A tyrosine on a loop, flanked by the leucines and isoleucine of a neighbouring helix, marks this site on the Type ISP restriction-modification enzyme LLaBIII C-terminal specificity domain-containing protein of Mammaliicoccus sciuri. A 94-residue minibinder meets it with its second and third helices.

Target sequence: MKDGYDEFFKYFDINPSELWEFAQSSIVYIDYDKAQLQWELLKNNIKTGNEPVYIRSFGRNGQSTDLFLNLYKEILPNSDLNIDPTNNHWPNNMMKKLTNYNRNSKQGKNSKYEKISNYQISHVYGKTVNPYSFVAPWNVIYLPKILDPFTGHEATGELV

Starting binder: SLLKEYDLDAIEKYQLGLGKKYGFPDFAKDQFDRYKNFIEEFRELRRERGDDSSEEEQEREEREALKMYVEILLFQEDDPRKKAFLREFLRFVD

Predicted starting complex, target first:
């Protein structure tokens, strides 16, 4: 059987451990201490707070979101829901503030954020339906776009 | 599908069995009854707005709703035994 990933790895003489090492060095994670603090703030806000709770939209153009709103309002103690229209807006805002990297190519030179390019938002464990994990600091990374084709491929192991 | 009529009966039996295993059958019964009532409301809302999505799409949405319900309860629960129950139930419905 001919496998396109095997052909790529063979042509460039890439072994899986080299790809893994690149991923470990290039993926941007939130620092542990900041992640722990943010996680407690998120949990406390949903359980006892009064700030917005960010949720994903559902269906094409968000058309199915209202079917889930009643469920969220019934089960979440804080039901001040803020629907993410792109499903990446609030995860990206968290990553920017907690990593100091900004994906927005139009930020000014006086911005306190360092520009990051050819990266994307990725939910490590998925679970985007659950508001506790949709913007959880342990569940969101900046992933180099070049690595996206290899996420979940057996040769890369547990890349993400 | 776990969300077909027979699947709902299987879900109830499994969850009640887990409730007995972990020592809180009333908690397990109450959680299933709340979920069942929610699914009935979810289906009623869909009918009211005239949604004629396929049965496959409806089953997928209901499965996502069940998984979301259990996952949210898991993150809100502080009792380790109830968390273990919810984790095991989540694996079953997933």
């Amino acid at each position: 059987m001919k496998d396109g990933y095997d052909e790529f790895f063979k042509y460039f003489d890439i072994n899986p451990s080299e790809l893994w090492e690149f991923a470990q060095s290039s993926i941007v994670y939130i620092d542990y201490d900041k992640a722990q603090l943010q996680w407690e703030l998120l949990k406390n806000n949903i359980k006892t707070g009064n700030e917005p709770v960010y949720i994903r939209s559902f269906g094409r153009n968000g058309q199915s979101t209202d079917l889930f709103l009643n469920l969220y309002k019934e089960i979440l103690p804080n039901s001040d829901l803020n629907i993410d229209p792109t499903n990446n807006h609030w995860p990206n805002n968290m990553m920017k503030k907690l990593t100091n990297y900004n994906r927005n190519s139009k930020q000014g030179k006086n911005s306190k954020y360092e520009k990051i390019s050819n990266y994307q938002i990725s939910h490590v464990y998925g679970k985007t339906v659950n508001p506790y994990s949709f913007v959880a600091p342990w569940n969101v990374i900046y992933l180099p776009k070049i690595l996206d084709p290899f996420t979940g491929h057996e040769a890369t192991g547990e890349l993400v | 599908s776990l969300l077909k009529e027979y699947d709902l009966d299987a879900i109830e039996k499994y969850q009640l069995g887990l409730g007995k295993k972990y020592g809180f059958p009333d908690f397990a019964k109450d959680q299933f009854d709340r979920y069942k009532n929610f699914i009935e409301e979810f289906r009623e809302l869909r009918r009211e707005r005239g949604d004629d999505s396929s049965e496959e799409e409806q089953e997928r949405e209901e499965r996502e709703a069940l998984k979301m319900y259990v996952e949210i309860l898991l993150f809100q629960e502080d009792d380790p035994r109830k968390k273990a129950f919810l984790r095991e139930f989540l694996r079953f419905v997933d």

Every structure and every effect on binding described here is computed, not measured. Swaps are always in the binder, and each design is built from, and compared with, the best design so far.

The first design swaps glutamate 71 to histidine and isoleucine 72 to asparagine. The glutamate pairs with target Lys127, while the isoleucine nestles among target Tyr72, Ile75, Leu76, Pro131 and Tyr132. The result ranks far lower and cannot be placed reliably on the target. Losing a salt bridge and putting a polar group in a greasy pocket could both contribute.

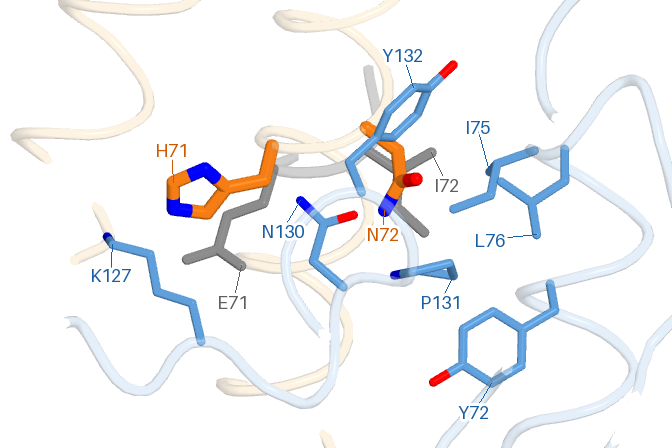
Glutamate 71 to histidine and isoleucine 72 to asparagine, with old side chains gray, new ones orange, and target residues including Ile75, Lys127 and Tyr132 blue. These views use one predicted model apiece and draw its polar contacts as dashes; the text goes by what most predictions agree on, which may be fewer bonds.

Next, isoleucine 72 to glutamine, in that same pocket, accompanies glutamine 76 to tryptophan. Binder Gln76 rests on target Pro77 and hydrogen-bonds to target Tyr132 and the Ile75 backbone. This is a much poorer predicted binder, with no dependable placement. The pocket may disfavor an amide, or tryptophan may be too bulky.

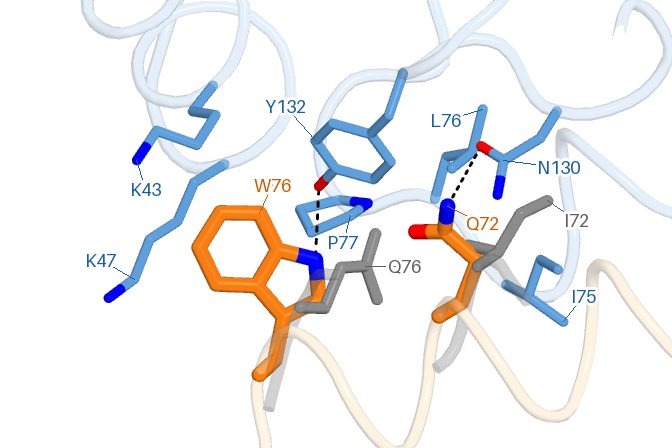
Isoleucine 72 to glutamine and glutamine 76 to tryptophan, near target Ile75, Pro77 and Tyr132.

Swapping glutamine 76 to asparagine shortens that hydrogen-bonding side chain by one carbon. The rank hardly moves. Asparagine retains both hydrogen bonds and the contact with target Pro77, suggesting that the amide matters more than its reach. The starting binder stays in place.

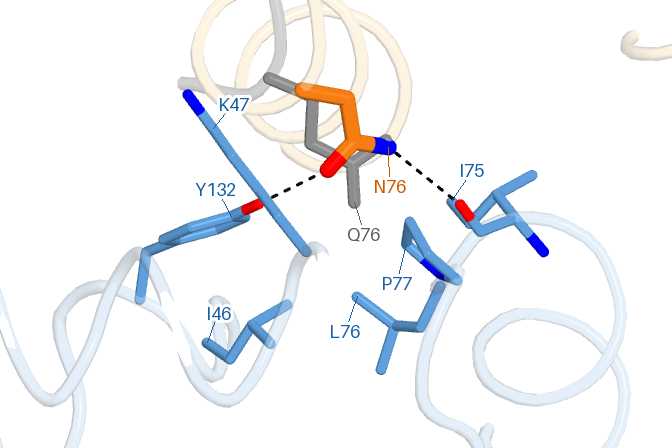
Glutamine 76 to asparagine, beside target Ile75, Pro77 and Tyr132.

Tyrosine 69 to arginine and isoleucine 72 to valine alter two residues that lean on target Ile75. This design ranks higher, and both swaps are kept. Binder Arg69 lies along target Leu71 and Ile75 and forms a salt bridge with target Glu74, as binder Arg34 now does too. The valine still touches target Ile75 and Tyr132. Charge pairing plausibly helps, though neither swap is tested alone.

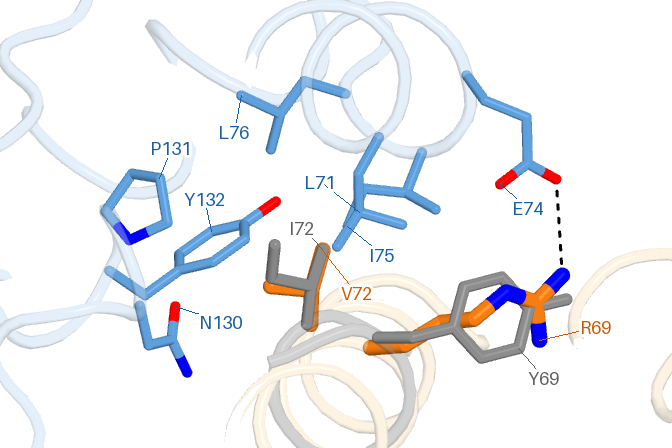
Tyrosine 69 to arginine and isoleucine 72 to valine, with target Glu74, Ile75 and Tyr132.

On the second helix, arginine 49 to methionine replaces a residue that pairs with target Asp66, touches target Leu67 and hydrogen-bonds to the target's Gln63 backbone. The design is a poorer predicted binder. Methionine reaches target Asp66 and Leu67 but makes neither polar bond, which probably explains the drop.

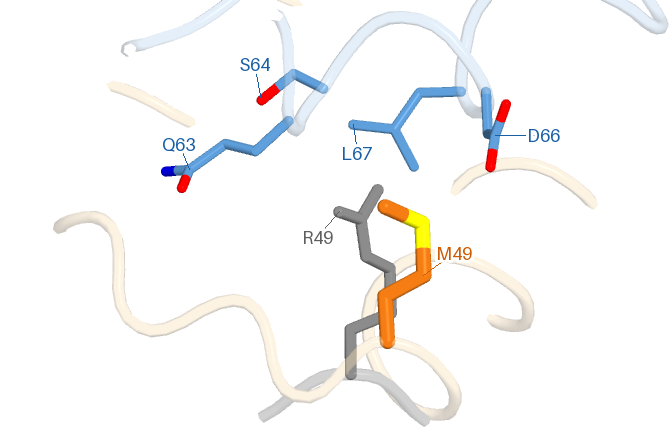
Arginine 49 to methionine, near target Gln63, Asp66 and Leu67.

Arginine 34 to aspartate reverses the charge of one partner of target Glu74. The design ranks far lower. Aspartate finds no lasting contact, binder Arg69 also loses its salt bridge, and binder Glu41 ends up near target Glu74. Repulsion among the acids is a likely cause.

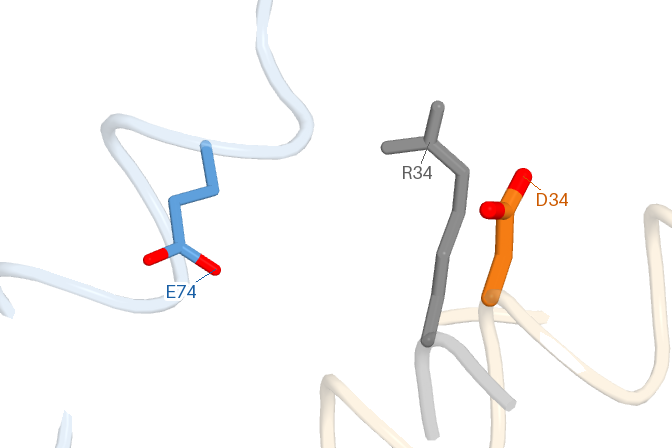
Arginine 34 to aspartate, with target Glu74.

Another design combines methionine 68 to lysine with arginine 69 to valine. The methionine sits among target Leu71, Tyr72, Ile75, Val129 and Asn130, and the arginine pairs with target Glu74. Predicted binding is much poorer. Lysine touches only target Phe68 and Val129, valine only target Leu71, and the salt bridges to target Glu74 and Asp66 vanish. A charge in a hydrophobic hollow and lost pairing nearby may share the blame.

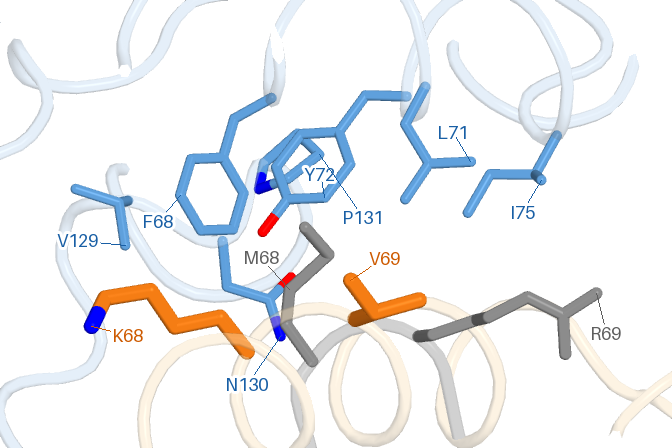
Methionine 68 to lysine and arginine 69 to valine, among target Phe68, Leu71 and Val129.

Valine 72 to phenylalanine enlarges the side chain facing target Ile75 and Tyr132. This ranks far lower, and no trustworthy complex emerges. The ring is hydrophobic but presumably too large for the pocket.

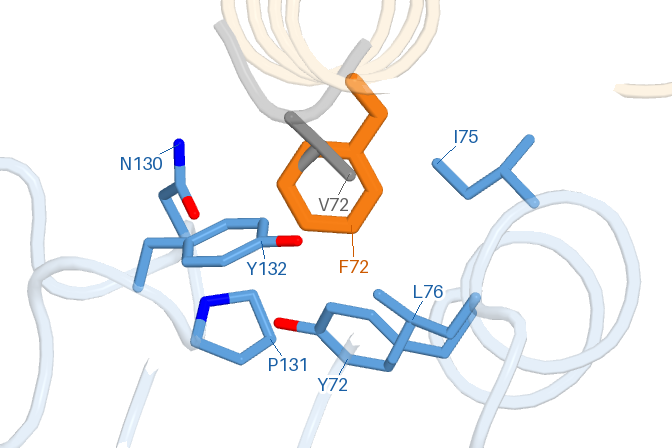
Valine 72 to phenylalanine, with target Tyr72, Ile75 and Tyr132.

Glutamate 41 to histidine changes a second-helix residue that hydrogen-bonds to target Asn70. A much poorer predicted binder results, its position on the target uncertain. That hydrogen bond alone hardly explains so large an effect.

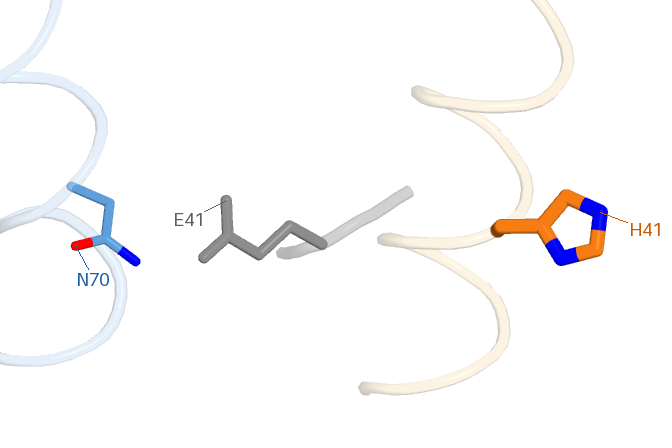
Glutamate 41 to histidine in superimposed binders, with target Asn70.

Arginine 49 to aspartate comes with methionine 68 to valine, affecting the partner of target Asp66 and the occupant of the hollow by target Val129. The pair ranks far lower and yields no reliable arrangement. Aspartate might repel target Asp66, and valine might leave the hollow underfilled.

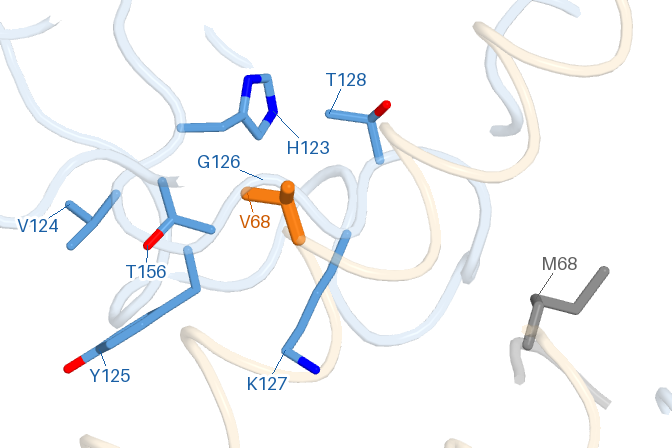
Methionine 68 to valine in superimposed binders, with target His123 through Thr128 and Thr156.

The next swaps are phenylalanine 42 to leucine and alanine 65 to isoleucine. The phenylalanine lies against target Leu67 and Phe68, while the alanine just grazes target Leu71. This is a better predicted binder and becomes the best design so far. Leucine stays on target Leu67, isoleucine meets target Phe68, and binder Phe38 now reaches both. Binder Glu41 also settles on target Leu67. A closer fit may outweigh the loss of binder Arg49's salt bridge, but the swaps cannot be credited separately.

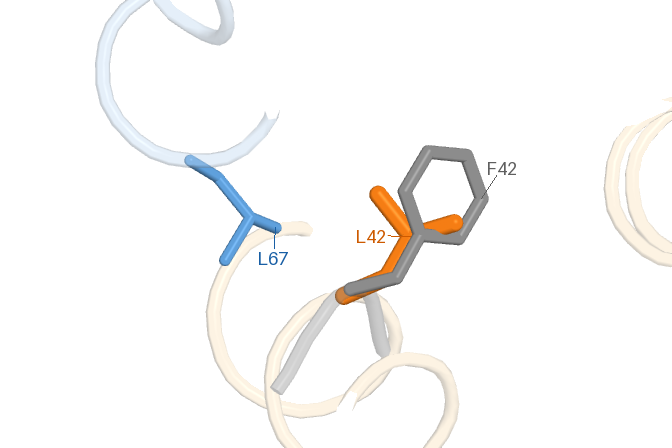
Phenylalanine 42 to leucine in superimposed binders, with target Leu67.

Glutamate 61 to methionine is paired with arginine 69 to lysine. The glutamate only brushes target Phe68, whereas the arginine touches target Leu71 and pairs with target Glu74. The design ranks about level and is not kept. Methionine skims target Phe58 and Phe68, and lysine rests on target Ile75 without a salt bridge. Added packing by binder Leu73 and Phe75 may compensate.

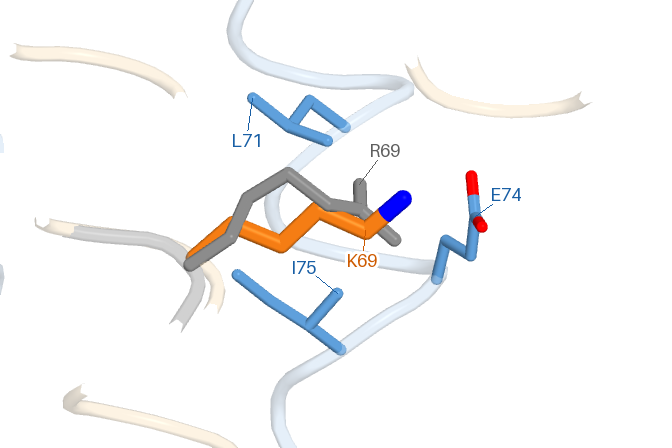
Arginine 69 to lysine, near target Leu71, Glu74 and Ile75.

Phenylalanine 38 to lysine and methionine 68 to valine replace the ring covering target Leu67, Phe68 and Leu71 and the long chain in the neighbouring hollow. Together they rank lower. Lysine bonds to target Asn70 and Glu74, while valine retains only target Val129. The new polar bonds apparently do not repay the lost hydrophobic packing.

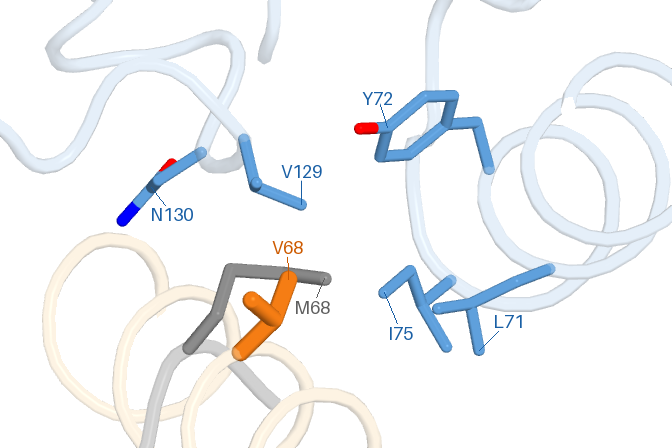
Methionine 68 to valine, among target Leu71, Tyr72, Ile75 and Val129.

Arginine 34 to lysine, opposite target Glu74, joins valine 72 to isoleucine, against target Ile75 and Tyr132. Predicted binding is about the same, and neither swap is carried forward. Lysine preserves the salt bridge and isoleucine adds target Asn130, although binder Met68 loses some packing. These small shifts seem to balance.

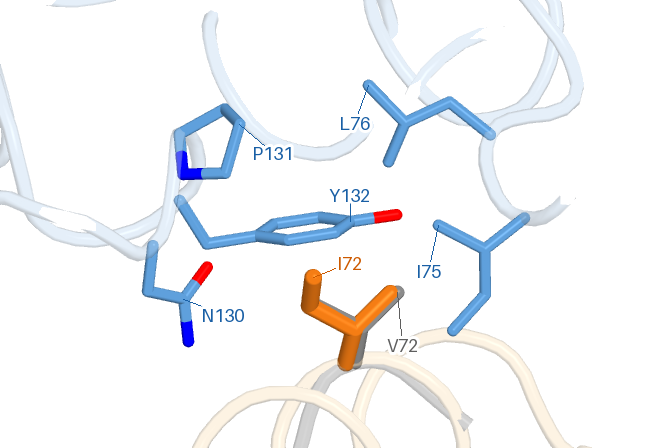
Valine 72 to isoleucine, with target Ile75, Asn130 and Tyr132.

Taken alone, arginine 34 to lysine changes a residue that both leans on and pairs with target Glu74. The rank is essentially unchanged, so arginine stays. Lysine touches that glutamate without a salt bridge, suggesting that a nearby positive charge is enough.

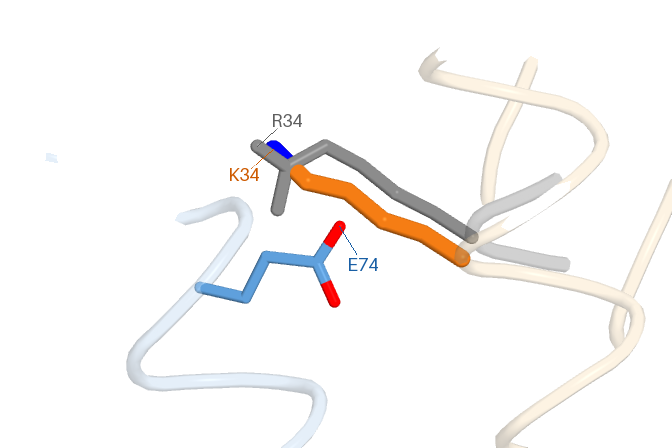
Arginine 34 to lysine, beside target Glu74.

Isoleucine 65 to methionine and glutamine 76 to methionine alter the contact with target Phe68 and the hydrogen bonds to target Ile75 and Tyr132. This design is a poorer predicted binder. Binder Met65 adds target Val129, while binder Met76 keeps its packing and gains a backbone hydrogen bond with target Lys47. Losing the amide's bonds is a plausible cause, though the pairing leaves this open.

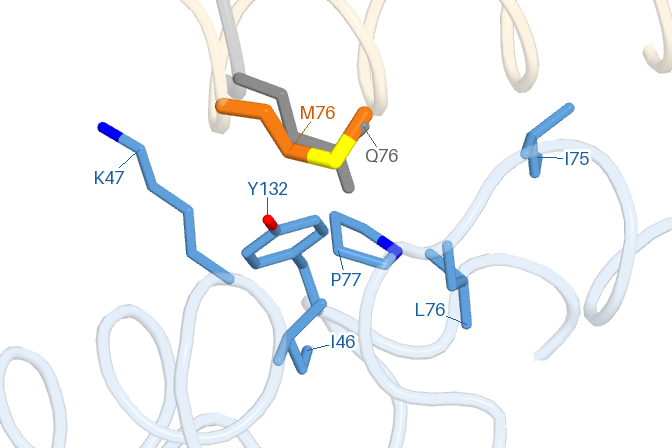
Glutamine 76 to methionine, near target Lys47, Ile75, Pro77 and Tyr132.

Phenylalanine 75 to methionine replaces a third-helix ring that sits against target Trp39 and Tyr132. The design ranks higher, and the swap is kept. Methionine preserves those contacts and a backbone hydrogen bond with target Lys47, and also reaches target Lys43. Its flexible chain probably follows this surface more closely.

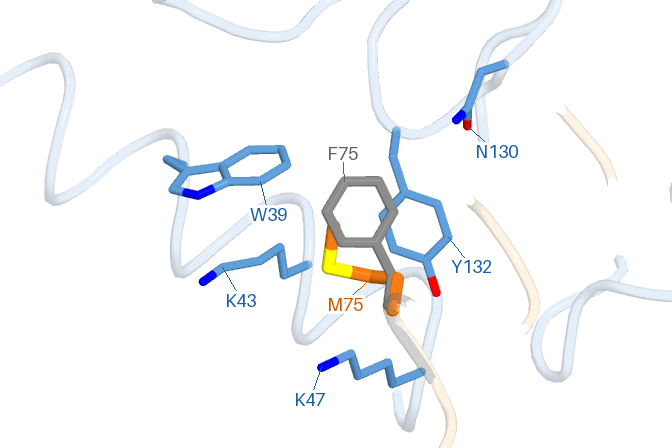
Phenylalanine 75 to methionine, with target Trp39, Lys43 and Tyr132.

On this background, arginine 34 to lysine again changes a salt-bridge partner of target Glu74. The two designs rank about equally, and arginine is retained. Lysine keeps the contact without the bridge, so either positive residue appears to serve.

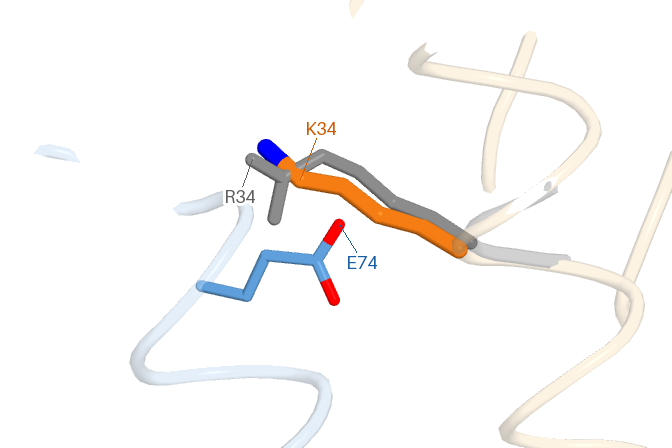
Arginine 34 to lysine, facing target Glu74.

The best design overall carries phenylalanine 42 to leucine, alanine 65 to isoleucine, tyrosine 69 to arginine, isoleucine 72 to valine and phenylalanine 75 to methionine. It is a far better predicted binder than the start, and its interface is modelled with confidence.

Final binder: SLLKEYDLDAIEKYQLGLGKKYGFPDFAKDQFDRYKNFIEELRELRRERGDDSSEEEQEREEREILKMRVEVLLMQEDDPRKKAFLREFLRFVD

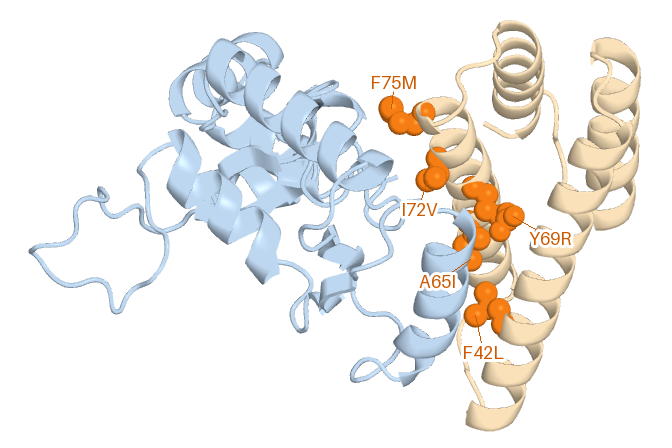
The final complex, with the target pale blue, the binder pale orange and side chains that differ from the start as orange spheres.

For this target, the predictions favor a hydrophobic centre with carefully sized side chains. Binder Phe38, Leu42 and Ile65 cover the patch around target Leu67 and Phe68, and binder Met68 fills the adjoining hollow. Around target Tyr132, they favor valine or isoleucine at binder position 72, methionine at 75 and a hydrogen-bonding amide at 76.

At the rim, they favor positive residues at binder positions 34 and 69, near target Glu74, along with binder Glu41 and Arg49, while binder Glu71 pairs with target Lys127. Single swaps argue against aspartate at binder position 34, histidine at 41, methionine at 49 and a large ring at 72. Paired swaps suggest, less firmly, avoiding polar residues at 72, lysine at 38, and short or charged side chains at 68.